Q: The target is phosphoglycerate kinase, with this sequence: MGLDMYAYATADTFDAEVDFIPKTAAEIAYWRKHPNLHGWMEKLYYAKGGHDIDFNCANVALTVEDLDRLEADIRAKALPFTEGFFFGESDGSEVEGDLAFIVAARAAIVEGKTVFYTAWW

The starting binder is this nanobody: QVQLQESGGGLVQPGGSLRLSCAASGSTVIINYMGWYRQAPGKQREQVATIDLDGGAEYADSVKGRFTISRDNAKNTVYLQMNSLKPEDTAVYYCNAKYRNYNGFPRKSWGQGTQVTVSS

In silico complex, binder last:
Amino acid sequence: MGLDMYAYATADTFDAEVDFIPKTAAEIAYWRKHPNLHGWMEKLYYAKGGHDIDFNCANVALTVEDLDRLEADIRAKALPFTEGFFFGESDGSEVEGDLAFIVAARAAIVEGKTVFYTAWW
Amino acid sequence: QVQLQESGGGLVQPGGSLRLSCAASGSTVIINYMGWYRQAPGKQREQVATIDLDGGAEYADSVKGRFTISRDNAKNTVYLQMNSLKPEDTAVYYCNAKYRNYNGFPRKSWGQGTQVTVSS
């Protein structure tokens, strides 16, 4: 029980960067109980106009510009401190996996795919 | 896709008990998480209890020891047994189901809500 976090790549196209529903996608990253990454994604989701009440089972797309900013924040250890029901703690051990996601996400975008993040708890 | 039908809300005196039920129907038969949230007037909706497929349950601290969540997987139904009710438990209680749709992505559904009022 707890925060499961996913990144996907899809060939589907959408009119919006939030709250879309893909038909197909491949998982390119998984995290469990990394709340500071989730909080970063939550801020992005609402900044893009997301409508979901608690950013639970909701999708946000990441552009190259979003990935540039995320990578900078990961490397600077500047992911926002985030708490939540069942979220656990980010303890710094996640950086290698976070950067591996950035590499995979950039590659998917080069292939013409949309990268998106979602989570549930 | 998944529709949720809640029942069991009502008016009860402090110290009393209620049992909420929520039945799921629709295109998906496997529901990974079922749970209950509540929202009191002027407050944000908060998670109260959740239960997974294997019966693993977790509770908000404010209800531990008083509320018990359970599910019947054959009926796709979740229950919330609420004992030792307090005025602070007054809220609209919402059922929630989280599942993977046909193409494997996380989705959720909400019920319409059922009012629980704890008052003399």

A: All structures here, and every verdict on whether binding rises, falls or holds steady, are computed rather than measured.

Q: The first trial is K98R/Y102E. Binder K98 touches target N56, C57 and W120 and hydrogen-bonds to the W121 backbone, while binder Y102 has no lasting contact. True or false: predicted binding changes very little.

A: False; predicted binding improves, and this becomes the template for further mutations. R98, in CDR3, keeps target C57 and the backbone bond but loses N56, and E102 stays free. The contacts don't explain the gain, and neither mutation can be credited alone.

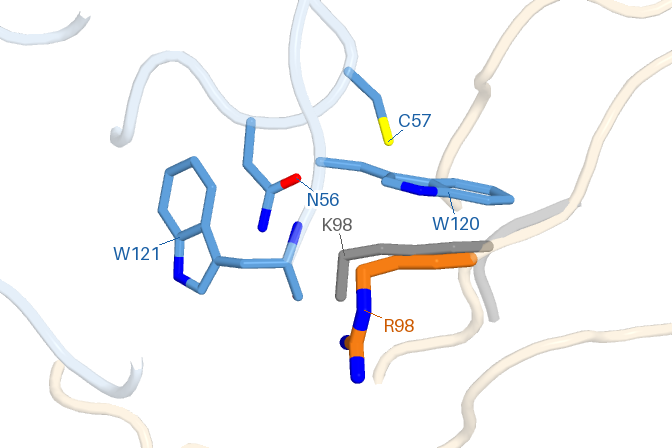
K98R beside target N56, C57, W120 and W121, with the old side chain gray, the new one orange and target residues blue. Each close-up shows one of several predicted models, with close polar atoms joined by dashes; a bond that most other predictions lack is treated as absent in the text.

Q: Binder R100 hydrogen-bonds to target Y6 and lies against W120. Does R100K/E102G give better affinity than the template?

A: No, poorer predicted affinity, so the template stays. K100 still meets target W120 but loses the Y6 bond, and G102 makes no steady contact. The shorter lysine may fit less well, or glycine may loosen CDR3.

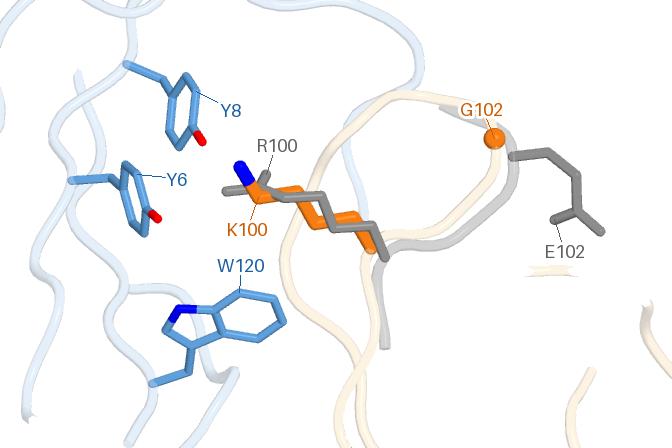
R100K/E102G with target Y6, Y8 and W120.

Q: Binder D52 touches target M1, and binder F105 rests on target Y8 and the P22 to A25 loop. Is the D52S/F105H version a better binder than the template?

A: No, it is predicted to be poorer and is dropped. S52 only grazes target M1, and H105 keeps just P22 and A25. The smaller, more polar ring plausibly covers this patch less well.

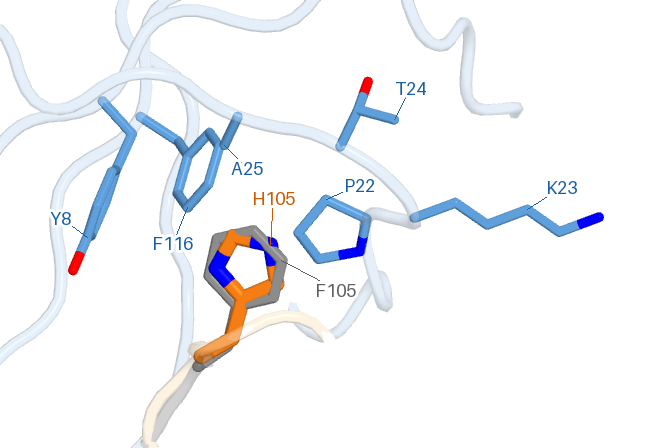
F105H with target Y8 and P22 to A25.

Q: Would T50A/D52E/Y99H make the binder better? Its T50 touches target M1 and F86, its D52 touches M1, and its Y99 just brushes W120.

A: Probably not; the prediction looks worse, and the template stands. A50 keeps only target F86, E52 reaches M1 and F86, and H99 remains marginal. Binder E52 and Y33 gain hydrogen bonds to the target backbone at M1 and G2, but these may not repay the cost of shedding water or of losing threonine's packing.

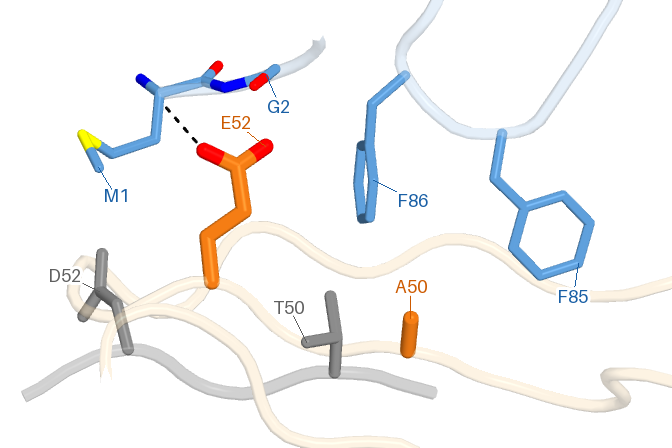
T50A/D52E with target M1, G2, F85 and F86.

Q: In CDR2, binder D52 sits against target M1, which binder G56 hardly reaches. True or false: D52G/G56N changes binding very little.

A: True, as modelled, and the template is unchanged. Both new residues only skim target M1, which suggests that the aspartate's contact is dispensable.

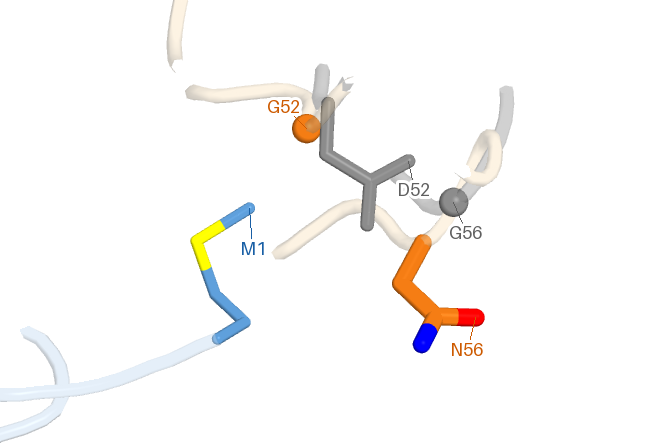
D52G/G56N beside target M1.

Q: Binder G56 and Y59 graze target M1 and F85 respectively, and binder R107 leans on target I21. Does G56N/Y59L/R107F improve affinity over the template?

A: Yes, predicted affinity is better, and all three carry forward. Binder N56 and L59 remain peripheral, while F107 leaves target I21 and just brushes C57. Its neighbor P106 picks up target Y6, so CDR3 may settle more favorably, but the mutated residues' own contacts offer no explanation.

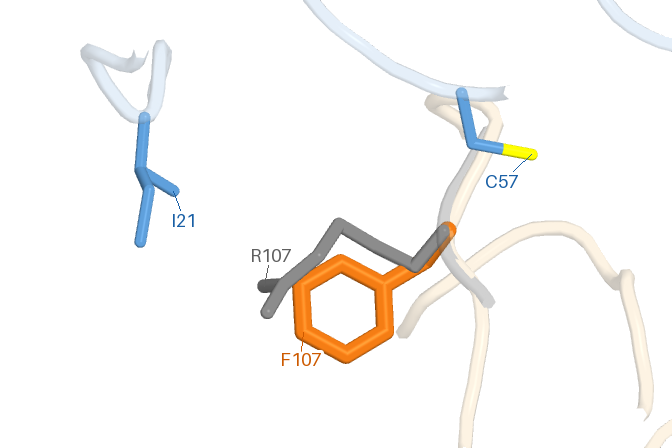
R107F with target I21 and C57.

Q: Next is Y33F/R100I/F105S. Binder Y33 touches target M1, W120 and W121 and hydrogen-bonds to the G2 backbone. Binder R100 engages target Y6 and W120, and F105 covers target Y8 and P22 to A25. Is this version the better binder?

A: No, it is predicted to be on par, so the template stays. F33 keeps the two target tryptophans, I100 keeps W120 and S105 only Y8, and some packing is lost elsewhere. However, binder N103 gains a hydrogen bond to the target P22 backbone, and target Y8 gains one from the binder G104 backbone plus packing from P106. These CDR3 adjustments may offset the losses.

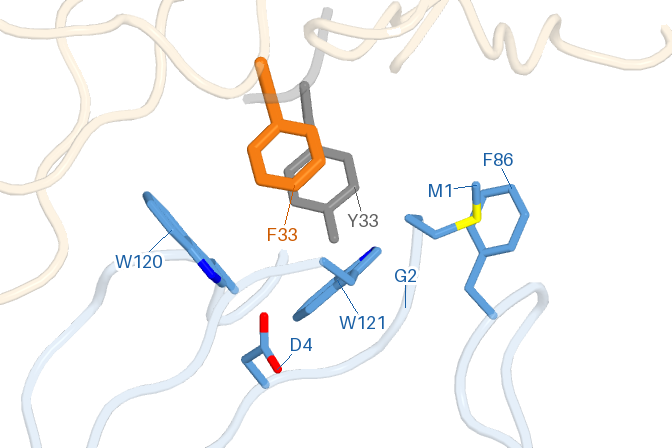
Y33F with target M1, G2, W120 and W121.

Q: Would D52N/L59F help, given that binder D52 contacts target M1 and binder L59 scarcely meets target F85?

A: Probably not; predicted binding looks unchanged, and neither is kept. N52 holds the target M1 contact, which apparently needs no negative charge, and F59 hardly engages target F85 despite its ring.

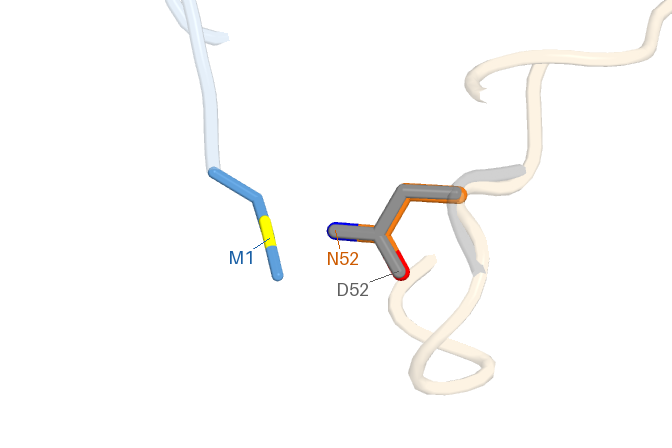
D52N beside target M1.

Q: Binder Y33 contacts target M1, G2, W120 and W121, binder D52 contacts M1, and binder D54 has no stable partner. True or false: Y33F/D52R/D54A makes little difference.

A: False; computed binding deteriorates, so they are discarded. F33 loses target M1 and the G2 bond, R52 still touches M1, and A54 stays free. Y33F was tolerated in another combination, so the bulky arginine or CDR2's shift toward positive charge may be responsible.

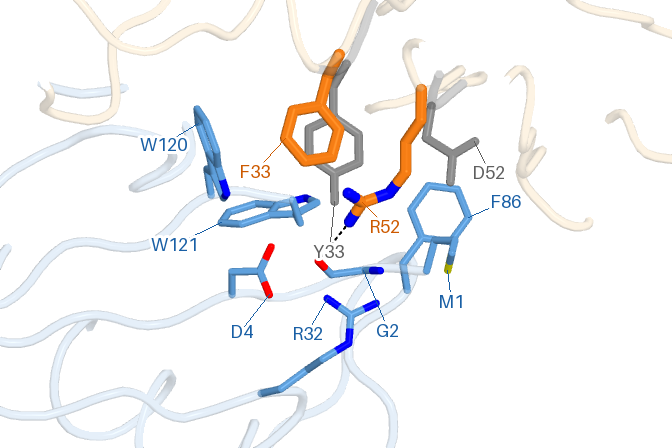
Y33F/D52R with target M1, G2, R32, W120 and W121.

Q: Binder L59 grazes target F85, and binder P106 sits among target Y6, C57, T118 and W120. Does L59I/P106L give better affinity than the template?

A: Yes, better predicted affinity, making this the new template. L106 keeps all four partners and adds target A119, while binder F107 now reaches target I21. I59 has no steady contact, so the likelier cause is leucine filling a largely hydrophobic spot on the target's strands, though the mutations aren't tested separately.

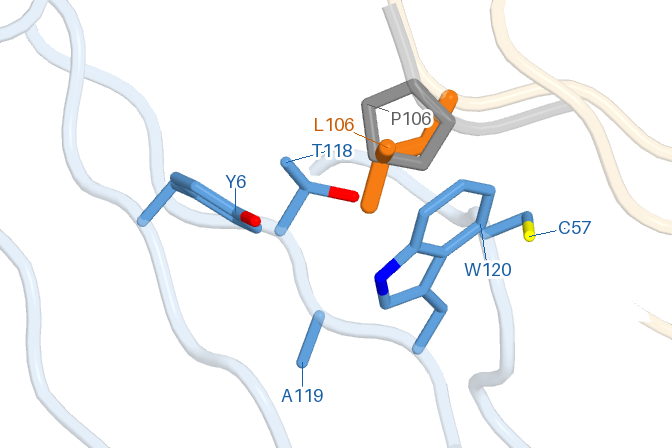
P106L with target Y6, C57, T118, A119 and W120.

Q: Binder Y33 now lies against target M1, W120 and W121, and binder F105 still spans target Y8 and P22 to A25. Is Y33W/F105L a better binder than the template?

A: No, it is modelled as poorer and is set aside. W33 keeps its partners and adds a hydrogen bond to the target W121 backbone, and binder R100 gains one to target Y8. But L105 loses target K23 and T24, and that reduced coverage, or the bulk of tryptophan, may outweigh the new bonds.

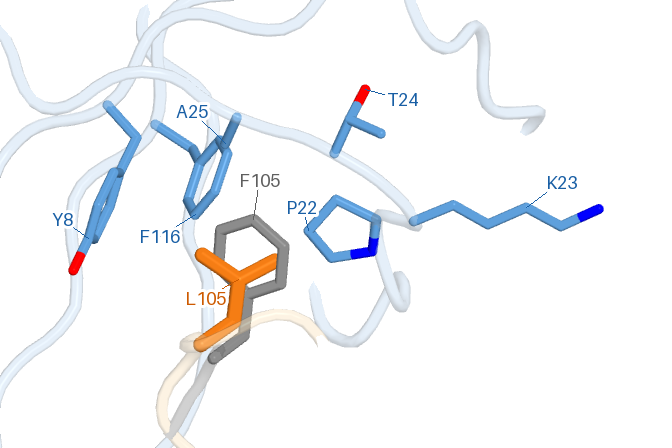
F105L with target Y8 and P22 to A25.

Q: Would I59P/F107L improve the binder? Its I59 has no regular contact, and its F107 touches target I21.

A: Probably not; it looks worse in the prediction, and the template holds. P59 is still free and L107 still touches target I21, so the contacts don't account for it. Proline might distort the backbone at the end of CDR2.

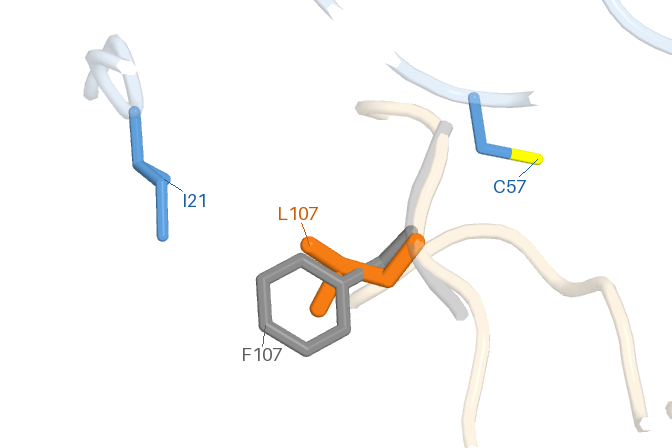
F107L with target I21 and C57.

Q: Y33P/A57I/F105Y changes the binder's ring on target M1, W120 and W121, a noncontacting alanine, and its ring on target Y8 and P22 to A25. True or false: binding stays much the same.

A: False; predicted binding deteriorates sharply, and none is kept. The binder can't be placed reliably on the target, so there are no new contacts to read. Proline may disrupt CDR1 while removing aromatic packing, but any of the three could contribute.

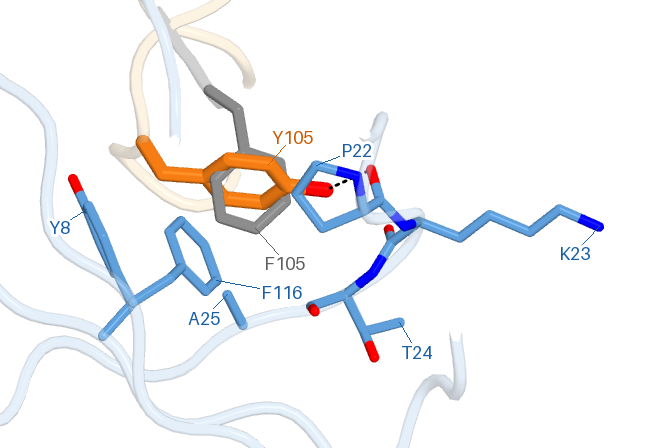
F105Y with target Y8 and P22 to A25.

Q: Binder T50 touches target M1, and binder Y99 skims target W120. Does T50M/Y99N raise affinity above the template's?

A: No, expected affinity is poorer, so the template remains. M50 adds target F86 and W121, and N99 stays marginal. Despite other gains, binder Y33 loses target M1 and binder F107 loses target I21. Methionine may crowd its neighbors, or Y99 may be supporting the shape of CDR3.

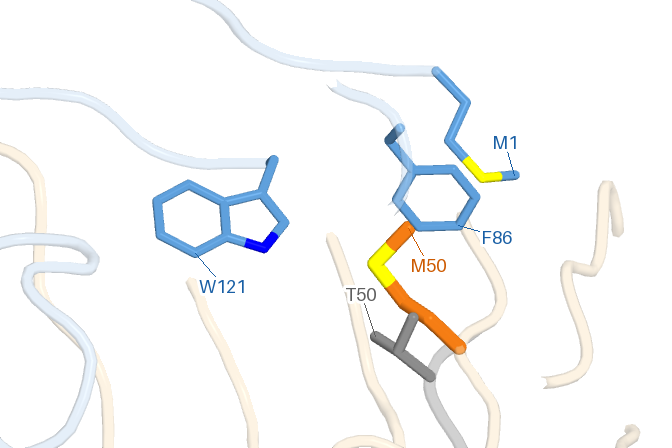
T50M with target M1, F86 and W121.

Q: With binder Y99 at the edge of target W120 and binder N103 against target K23, is Y99L/N103L a better binder?

A: No, it is predicted to be poorer and isn't adopted. Both leucines keep the old contacts, but binder F107 loses target I21. All three trials replacing Y99 fare worse, which hints at a structural role, although each includes other mutations.

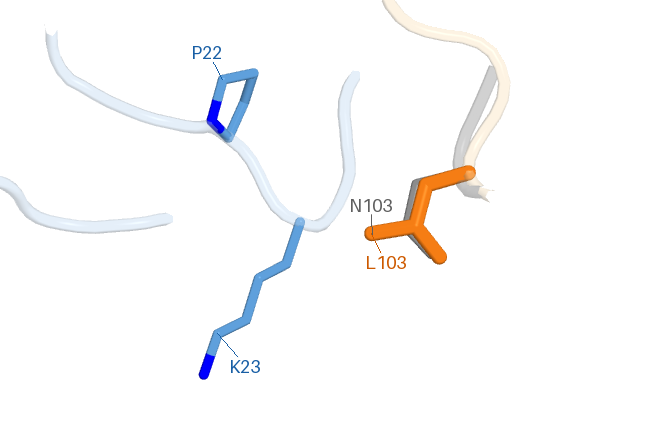
N103L with target P22 and K23.

Q: Binder Y33 meets target M1, W120 and W121, and binder L106 meets target Y6, C57 and T118 to W120. Would Y33R/L106F make the binder better?

A: Probably not; computed binding looks worse, and the template is retained. R33 keeps its partners, bonds to the target G2 backbone and forms a salt bridge with target D4, but lies near the like charge of target R32. F106 loses target A119, and binder R100 loses its bond to target Y6. Repulsion, an oversized ring, or both could be the cost.

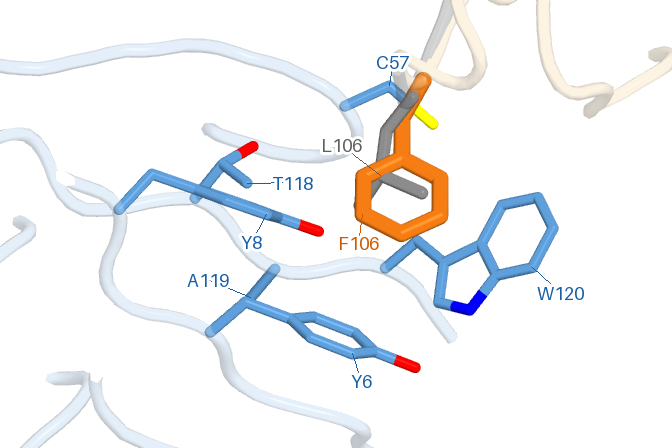
L106F with target Y6, C57, T118, A119 and W120.

Q: Which design is best overall?

A: The template from the tenth trial, carrying G56N/Y59I/K98R/Y102E/P106L/R107F. It is predicted to bind far better than the start, with a confidently modelled interface. Its sequence is: QVQLQESGGGLVQPGGSLRLSCAASGSTVIINYMGWYRQAPGKQREQVATIDLDGNAEIADSVKGRFTISRDNAKNTVYLQMNSLKPEDTAVYYCNARYRNENGFLFKSWGQGTQVTVSS

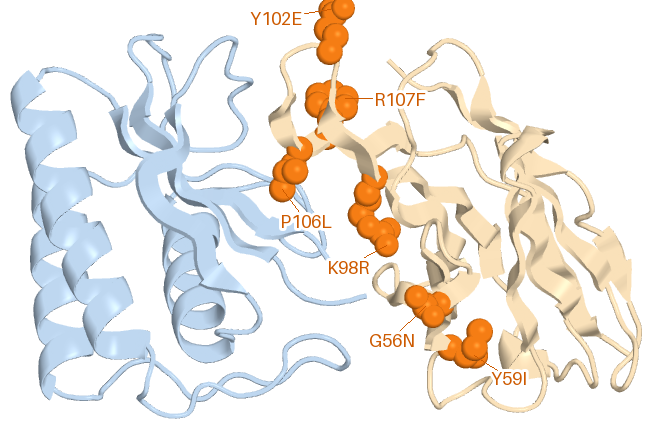
The final complex, with the target pale blue, the binder pale orange and side chains that differ from the start as orange spheres.

Q: What does this target want from a binder?

A: The predictions favor an interface led by CDR3: leucine at 106 against target Y6, C57 and T118 to W120, and phenylalanine at 105 across target Y8 and P22 to A25. Arginines at 98 and 100 hydrogen-bond to the target's W121 backbone and Y6 respectively, and a tyrosine at 33 covers target M1, W120 and W121. There is some latitude, since Y33F/R100I/F105S comes out level. Binder K108 forms salt bridges with target D52 and D54, and framework Y37, R45 and W110 engage target I53 or D54, though none of these is varied.

Binder position 52 tolerates glycine or asparagine. The predictions disfavor combinations that replace Y99, put proline at 33 or 59, or bring arginine to 33 or 52, although no mutation is tested alone. Extra hydrogen bonds repeatedly appear in poorer designs, so the predictions seem to favor well-fitted hydrophobic packing over simply adding polar contacts.